Mutating a nanobody against an NTF2 family protein

A binder at this site has to cover a largely nonpolar surface while accommodating the glutamates and lysines scattered around it. Burying greasy side chains is generally favorable, but burying a charge without a partner is costly. The target is a nuclear transport factor 2 (NTF2) family protein from Acidobacteriota, and the binder is a nanobody of 117 residues. All structures and binding effects described here come from computation, not experiment.

Target sequence: MIRWPALAACVVLSAAPPAAVPPEAVVQKQVEAYNAHDLNAFAACYAPDIEFRTMAGAVNPEKGLAALKKGYGELFKAYPTLRVKILKRITQGAFVIDQEQAEGMGPKPITVTAIYEVSEGKIVRVWFIEG

Starting nanobody: QVQLVESGGGLVQSGDSLRLSCTASGRNFGIIRMGWYRQAPGKRRELVADITLDGTANYADSVKGRFTISRDNTKDTVYLQMNSLKPEDTAVYYCNADDALISRSYWGKGTQVTVSS

Folding the sequences together gives this model.
Amino acid sequence: MIRWPALAACVVLSAAPPAAVPPEAVVQKQVEAYNAHDLNAFAACYAPDIEFRTMAGAVNPEKGLAALKKGYGELFKAYPTLRVKILKRITQGAFVIDQEQAEGMGPKPITVTAIYEVSEGKIVRVWFIEG
Amino acid sequence: QVQLVESGGGLVQSGDSLRLSCTASGRNFGIIRMGWYRQAPGKRRELVADITLDGTANYADSVKGRFTISRDNTKDTVYLQMNSLKPEDTAVYYCNADDALISRSYWGKGTQVTVSS
Repeated sequence: MIRWPALAACVVLSAAPPAAVPPEAVVQKQVEAYNAHDLNAFAACYAPDIEFRTMAGAVNPEKGLAALKKGYGELFKAYPTLRVKILKRITQGAFVIDQEQAEGMGPKPITVTAIYEVSEGKIVRVWFIEG
Repeated sequence: QVQLVESGGGLVQSGDSLRLSCTASGRNFGIIRMGWYRQAPGKRRELVADITLDGTANYADSVKGRFTISRDNTKDTVYLQMNSLKPEDTAVYYCNADDALISRSYWGKGTQVTVSS
């Protein structure tokens, strides 16, 4: 006859760590903020030391949230009807790759591809492919 | 791709004027800010002036009142009118453009401005 004392610790719930925010959810939130032209909500999706990079690997000299808010603030002001639509999305690990269609800047839509790297619930790096 | 081509540099005397121009070619939508930086030998590159798409201009203190930046959006061209030139204005002047759509900066190859005493 096996006697098991009542184990008061049989509910082993270490407080579950908060579920990690999926990289796709972070990038989708920034798309929604972009289309709302909500500069503060947009910037909140990015790490303080955000870097934009060329495909050759060079880092754009303007880094960080202040530069991001300046550039996108001016973009939204210049193009008040600017919107992006995500045509295709690929997720892999920390990366989200969006083929974006931008409308509201000229007579025809512009297609660019963005590669987002997400770390700790924030976008830390972005690469763009034109074409 | 965006390419920047500068022109208008040269050798002038102190007190003279010059006008630089820079034309952007390729995809030009999203170019929110264009401007001029300069670099003298042995010095770091410094902002001279820039101008946004809506015409808001910003100047370095050392050139205020002497230089005027303007932009013709129908030609995708930025101009720098440089009046009352001084020998300390001698530098290579680089056109710069900020593409806010893809958060990228473009640079021209530079044009030499030399101001003799």

Residues are numbered sequentially along each chain, not by an antibody numbering scheme. At the outset, the nanobody's CDR1 and CDR2 loops meet the target helix around Glu74 and Leu75, with CDR1 also reaching the target's Met105 loop. CDR3 runs from that helix to target strand residues such as Phe52, Phe128 and Glu130. Each variant is made from the current lead, the best design so far, and compared with it.

1. R104Y and Y106L change two CDR3 residues. Arg104 rests against target Thr54, and Tyr106 forms a hydrogen bond with target Glu130. Predicted affinity is lower, so the starting design remains the current lead. Tyr104 spreads across target Thr54, Ala58 and Asn60, while Leu106 finds no lasting partner. Giving up a positive charge near an acidic part of the target may be the cost, although the two mutations cannot be separated here.

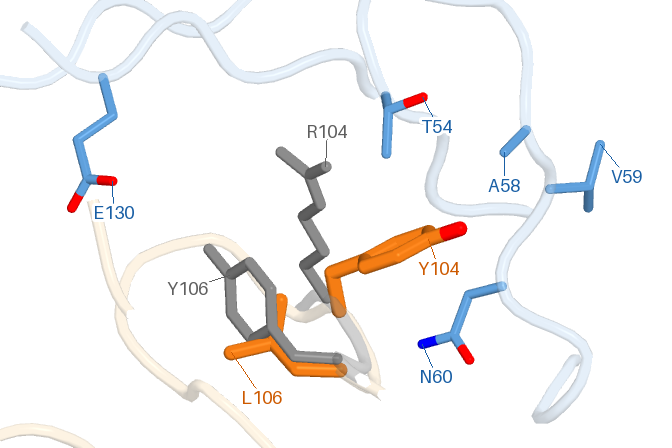
R104Y and Y106L near target Thr54, Ala58, Asn60 and Glu130, with old side chains in gray, new ones in orange and target residues in blue. The close-ups each come from a single predicted structure, whose polar contacts are dashed; only those that persist from model to model count as bonds in the text.

2. G30A adds a methyl group to a CDR1 glycine that only grazes target Leu75, Tyr79 and Met105. The variant underperforms in silico and is set aside. Its position on the target cannot be modelled with confidence, so there are no reliable contacts to explain the result.

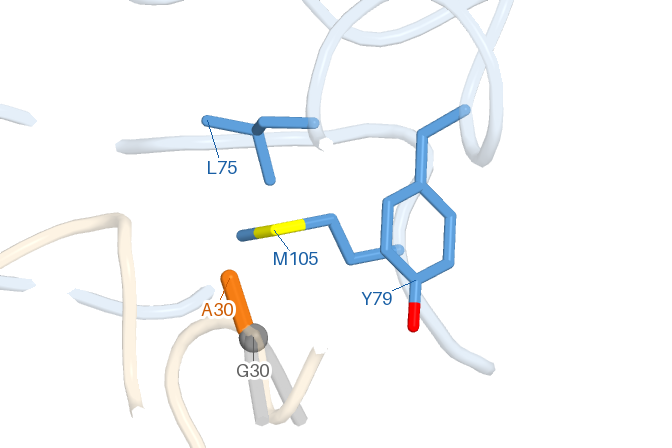
G30A with target Leu75, Tyr79 and Met105.

3. Y106F removes the hydroxyl through which the nanobody's Tyr106 bonds to target Glu130. The mutation is predicted to be tolerated, with no real gain, and the current lead stands. Phe106 has no persistent contact with the target. The hydrogen bond therefore seems to be worth little, perhaps because water serves the glutamate equally well, and its loss alone is unlikely to explain variant 1.

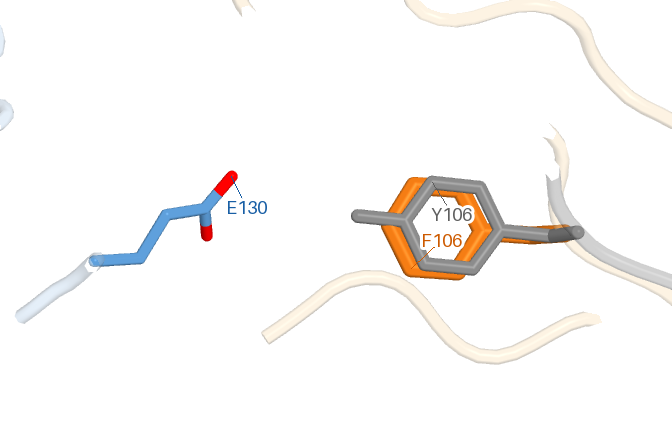
Y106F with target Glu130.

4. D98F replaces a CDR3 aspartate that has no stable contact with the target. Predicted affinity increases, and this variant becomes the current lead. Phe98 lies against target Gly71, where the absence of a side chain leaves room for a ring on the helix surface. Elsewhere, the nanobody's Arg104 gains a salt bridge to target Glu130, and its Asp99 is no longer close to that like charge, although Ser103 loses a hydrogen bond to target Tyr72. The benefit probably combines new packing with better electrostatics.

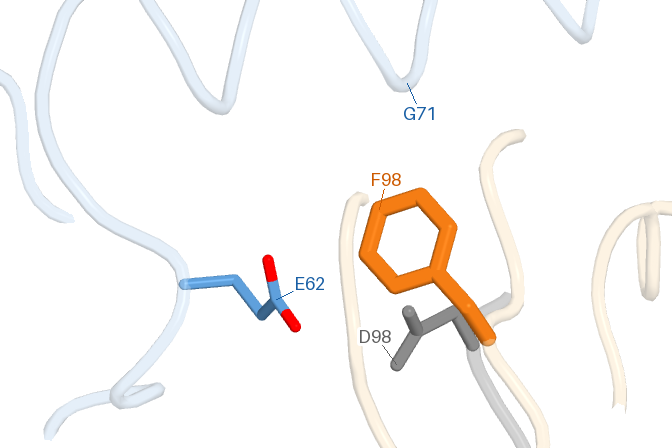
D98F with target Glu62 and Gly71.

5. F98Y, S103T and R104W are made together in CDR3. Phe98 covers target Gly71, Ser103 touches target Phe52 and bonds through its backbone to Asn60, and Arg104 meets target Thr54 and Glu130. The modelled interaction gets weaker, and none of the three is kept. Tyr98 still covers the glycine, Thr103 adds a hydrogen bond to target Tyr72, and Trp104 extends over target Thr54, Ala58, Val59 and Asn60. However, the salt bridge is gone, and the nanobody's Asp99 again lies near target Glu130. As in variant 1, a ring at position 104 may be a poor trade for arginine, though neither variant isolates it.

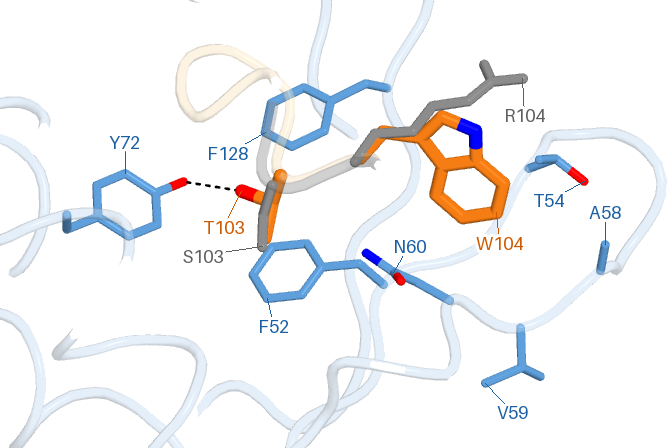
R104W and S103T with target Phe52, Thr54, Val59, Asn60 and Tyr72.

6. F29Y and S103Q alter CDR1 and CDR3. Phe29 sits against target Met105, Gly106, Pro107 and Ile110, while Ser103 contacts target Phe52 and Asn60. This pair outperforms the current lead in silico and replaces it. Tyr29 shifts toward target Ile110 and Glu130 and forms a hydrogen bond with the backbone of Gly131, while the nanobody's Arg27 loses its salt bridge to target Glu130. Gln103 keeps the serine's contacts and also leans on target Tyr72. Its longer side chain plausibly fills the space by the aromatic rings better, but either mutation could be responsible.

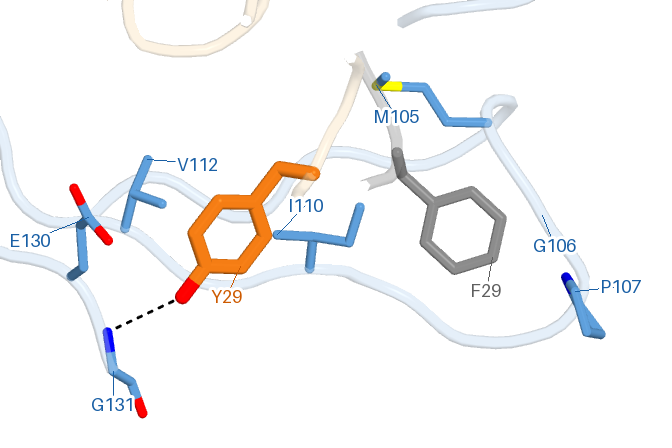
F29Y with target Met105, Pro107, Ile110, Glu130 and Gly131.

7. G30A and A100G add a methyl group in CDR1 and remove one in CDR3. Gly30 now just brushes target Met105, and Ala100 presses against target Leu75. The combination is predicted to be advantageous, and both mutations are carried forward. Ala30 lightly touches target Leu75, Tyr79 and Met105, and Gly100 lightly touches target Tyr72 and Leu75. These faint contacts do not explain the gain. G30A alone underperformed in variant 2, so its effect may depend on the surrounding residues, or A100G may account for the improvement.

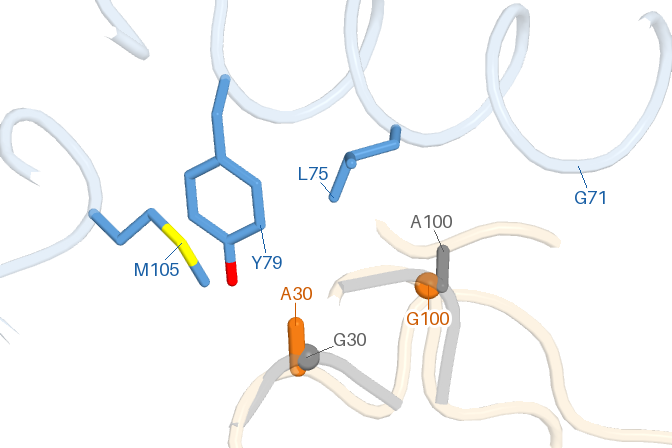
A100G and G30A with target Gly71, Leu75, Tyr79 and Met105.

8. I32V, D99N and S105N come next. Ile32 lies against target Glu74 and Leu75, Asp99 has no regular partner, and Ser105 skims target Asn60. Predicted affinity is higher, making this the current lead. Val32 keeps the isoleucine's contacts, Asn99 remains without a partner, and Asn105 forms a hydrogen bond with target Glu62. The nanobody's Tyr29 moves back over target Met105 and Gly106 and gains a backbone hydrogen bond to target Tyr79. The new bonds and the removal of a negative charge could all help at a site with several glutamates, but their shares are unknown.

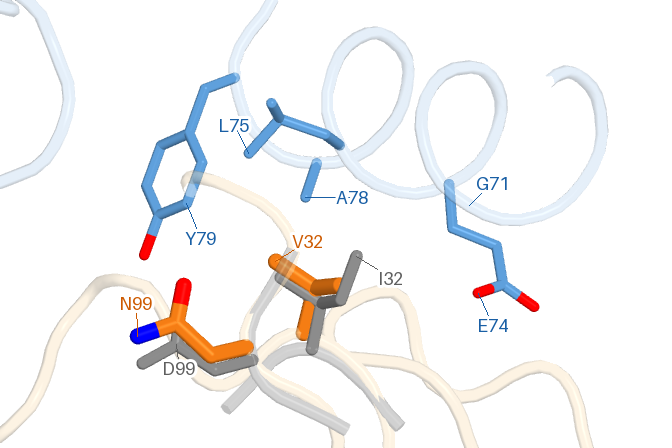
I32V and D99N with target Gly71, Glu74, Leu75, Ala78 and Tyr79.

9. D54T, A57T and Q103M span CDR2 and CDR3. Asp54 forms a salt bridge with target Lys77, Ala57 makes no consistent contact, and Gln103 nestles among target Phe52, Gly71 and Tyr72. Predicted affinity is essentially unchanged, so the current lead is retained. Thr54 trades the salt bridge for packing against target Lys77 and Ala78, Thr57 stays unengaged, and Met103 reproduces the glutamine's contacts. Unless opposing effects cancel, the salt bridge is replaceable and shape matters more than the amide at position 103.

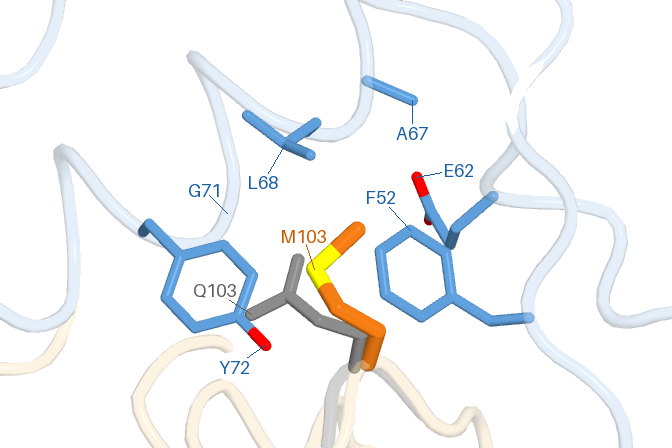
Q103M with target Phe52, Ala67, Leu68, Gly71 and Tyr72.

10. Y29Q and V32L both fall in CDR1. Tyr29 covers target Met105, Gly106 and Pro107 and has its backbone bond to target Tyr79, while Val32 meets target Glu74 and Leu75. Predicted affinity decreases, and the variant is dropped. Gln29 touches only target Ile110. Leu32 reaches on to target Tyr79, but the nanobody's Arg33 and Thr52 lose their packing against target Glu74, and its Leu53 leaves target Ala78. The missing ring may leave the target loop uncovered, and leucine may disturb the fit along the helix.

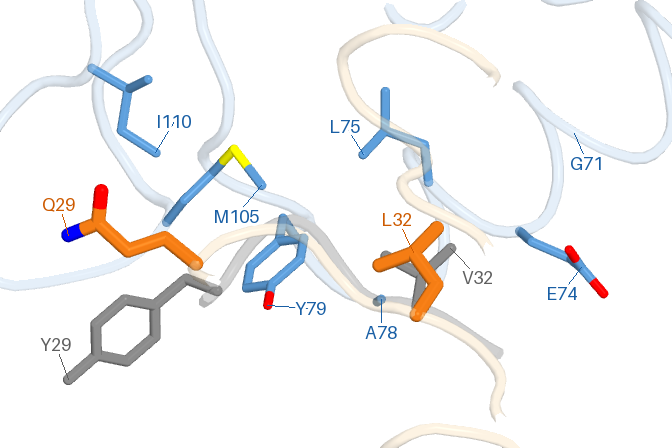
V32L and Y29Q with target Glu74, Leu75, Ala78, Tyr79, Met105 and Ile110.

11. L53F and R104S affect Leu53, which rests on target Ala78 and Tyr79, and Arg104, which contacts target Thr54 and pairs with Glu130. The variant performs about as well as the current lead in silico and is not adopted. Phe53 retains only target Ala78, and Ser104 just grazes target Asn60. The nanobody's Tyr29 swings toward target Ile110 and forms a hydrogen bond with Glu130, possibly making up for the lost salt bridge. Arginine thus seems not to be essential at position 104, so charge alone may not explain variants 1 and 5.

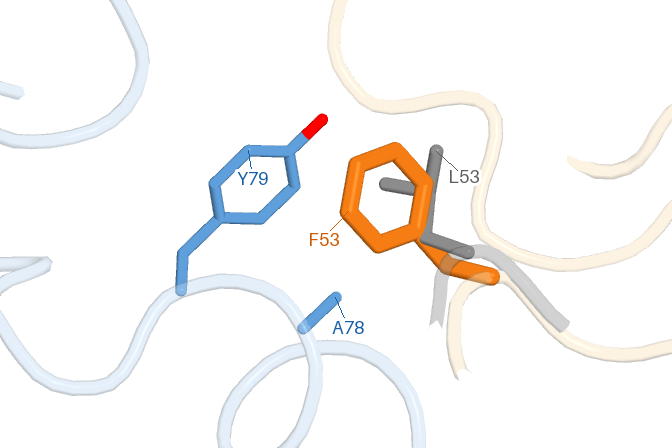
L53F with target Ala78 and Tyr79.

12. Y29Q, A30I and Q103W are combined. Tyr29 lies on the target's Met105 loop, Ala30 brushes that methionine, and Gln103 sits by target Phe52, Gly71 and Tyr72. Together they are predicted to be damaging, and the current lead stays. Gln29 has no lasting contact, whereas Ile30 reaches target Tyr79, Met105 and Ile110. Trp103 extends to further target residues, including Glu62, Ala67, Leu68 and Phe128, while the nanobody's Phe98 leaves target Gly71. The tryptophan may crowd its neighbors, or losing Tyr29, as in variant 10, may outweigh the added contact.

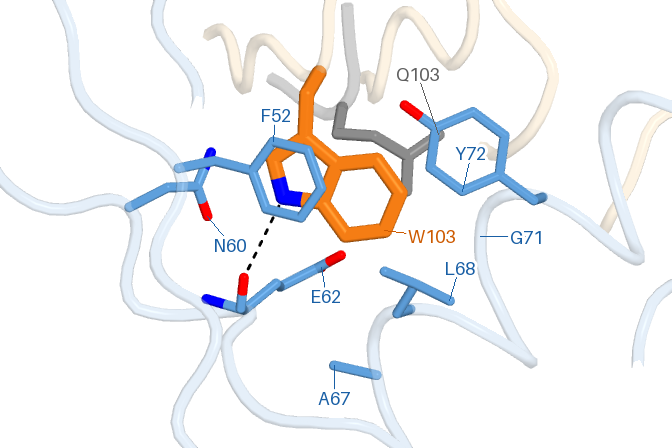
Q103W with target Phe52, Glu62, Ala67, Leu68, Gly71 and Tyr72.

13. F98H and G100A change Phe98, which covers target Gly71, and Gly100, which skims target Tyr72 and Leu75. The modelled interaction holds roughly steady, and neither mutation is kept. His98 makes only slight contact with the glycine, while Ala100 regains packing against target Leu75. A small loss may offset a small gain, or both positions may simply accept these substitutions.

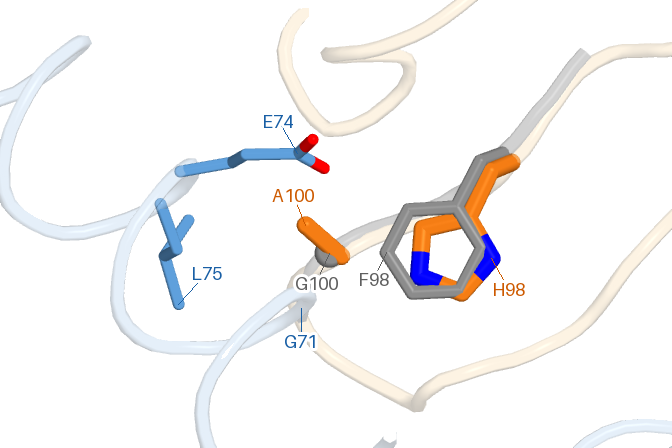
F98H and G100A with target Gly71, Glu74 and Leu75.

14. L53Y, made alone, replaces the CDR2 leucine lying against target Ala78 and Tyr79. It is predicted to be tolerated without improving on the current lead, which stays. Tyr53 keeps only target Ala78, and the nanobody's Tyr29 again turns toward target Ile110 and Glu130. As with Phe53 in variant 11, a ring here appears to rearrange contacts for no net benefit.

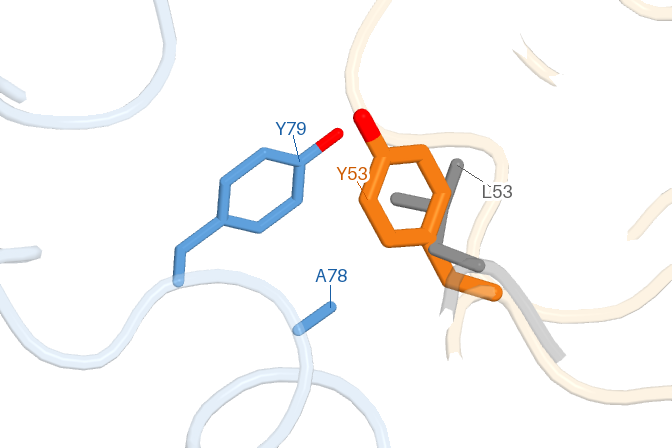
L53Y with target Ala78 and Tyr79.

15. V32P and D50F replace Val32, which sits against target Glu74 and Leu75, and Asp50, which grazes target Lys70. Predicted affinity is far lower, and the variant is discarded. Pro32 contacts target Leu75 and Ala78 instead, Phe50 finds no stable partner, and the nanobody's Tyr29 loses much of its hold on the target loop. Proline restricts the backbone and lacks an amide hydrogen, so it may distort CDR1. Removing an acid near the target lysine, or adding bulk there, could also contribute.

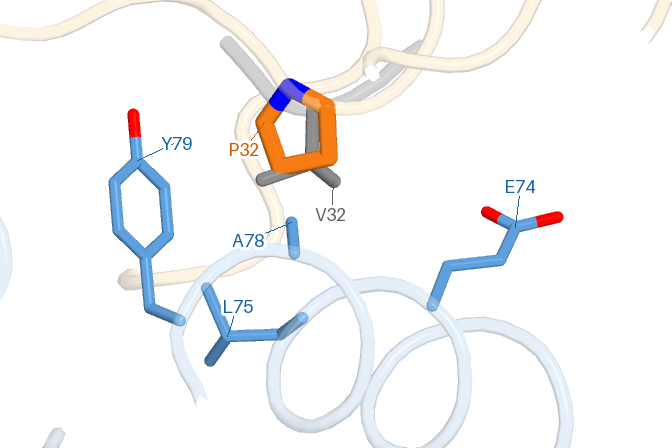
V32P with target Glu74, Leu75, Ala78 and Tyr79.

16. Q103G removes the CDR3 side chain that fits among target Phe52, Gly71 and Tyr72. The modelled interaction gets weaker, leaving the current lead in place. Gly103 preserves the backbone hydrogen bond to target Asn60 but none of the packing. Because this is a single mutation, it suggests that the side chain itself matters, probably by filling space, though glycine may also loosen the loop.

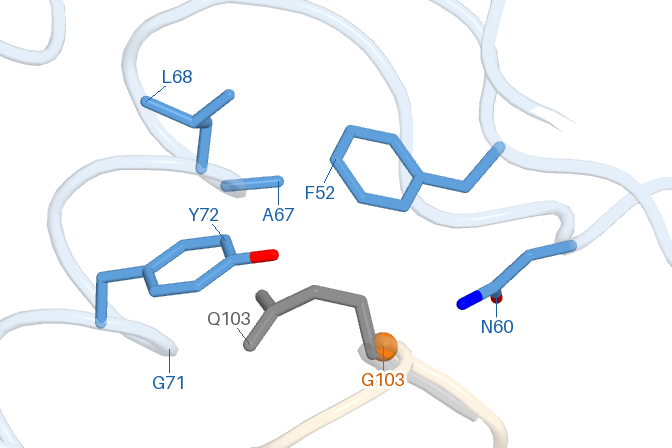
Q103G with target Phe52, Asn60, Gly71 and Tyr72.

The best design overall is variant 8, which carries F29Y, G30A, I32V, D98F, D99N, A100G, S103Q and S105N. Its predicted affinity is far higher than that of the starting nanobody, and its interface is modelled with confidence.

Final nanobody: QVQLVESGGGLVQSGDSLRLSCTASGRNYAIVRMGWYRQAPGKRRELVADITLDGTANYADSVKGRFTISRDNTKDTVYLQMNSLKPEDTAVYYCNAFNGLIQRNYWGKGTQVTVSS

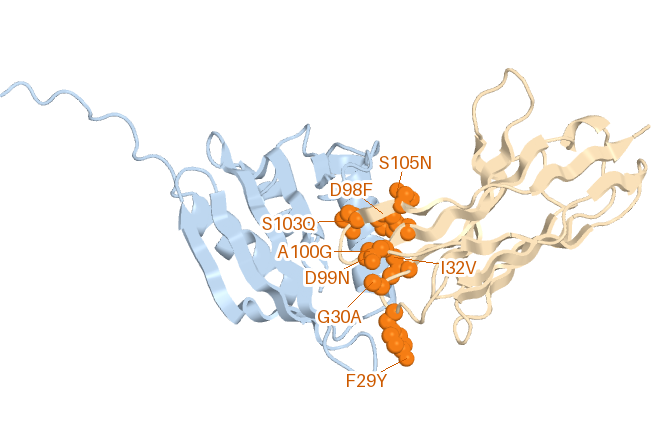
The whole final complex, with the target in pale blue, the nanobody in pale orange and side chains that differ from the start as orange spheres.

Against this target, the predictions favor a CDR3 with a ring at position 98 over target Gly71 and a medium-length neutral side chain, glutamine or perhaps methionine, at 103 beside target Phe52 and Tyr72. These two positions have support from single mutations. The nanobody's Leu101 and Ile102, never varied, supply nonpolar contact around target Met105, Ile110, Val112 and Phe128. The favored design also has neutral asparagines at 99 and 105, the latter bonding to target Glu62.

In CDR1 and CDR2, the predictions favor an aromatic residue at 29 by the target's Met105 loop, a small residue at 30, and a compact branched one at 32 against target Glu74 and Leu75. Leucine suffices at 53. Salt bridges from the nanobody's Arg33, Asp54 and Arg104 reach target Glu74, Lys77 and Glu130, respectively, though the last two appear replaceable.

The predictions argue against aspartate at 98 and glycine at 103. With less certainty, since these mutations came in combinations, they disfavor glutamine at 29, large rings at 103 or 104, and especially the pairing of Pro32 with Phe50. A side chain that touches more of this target does not necessarily raise predicted affinity.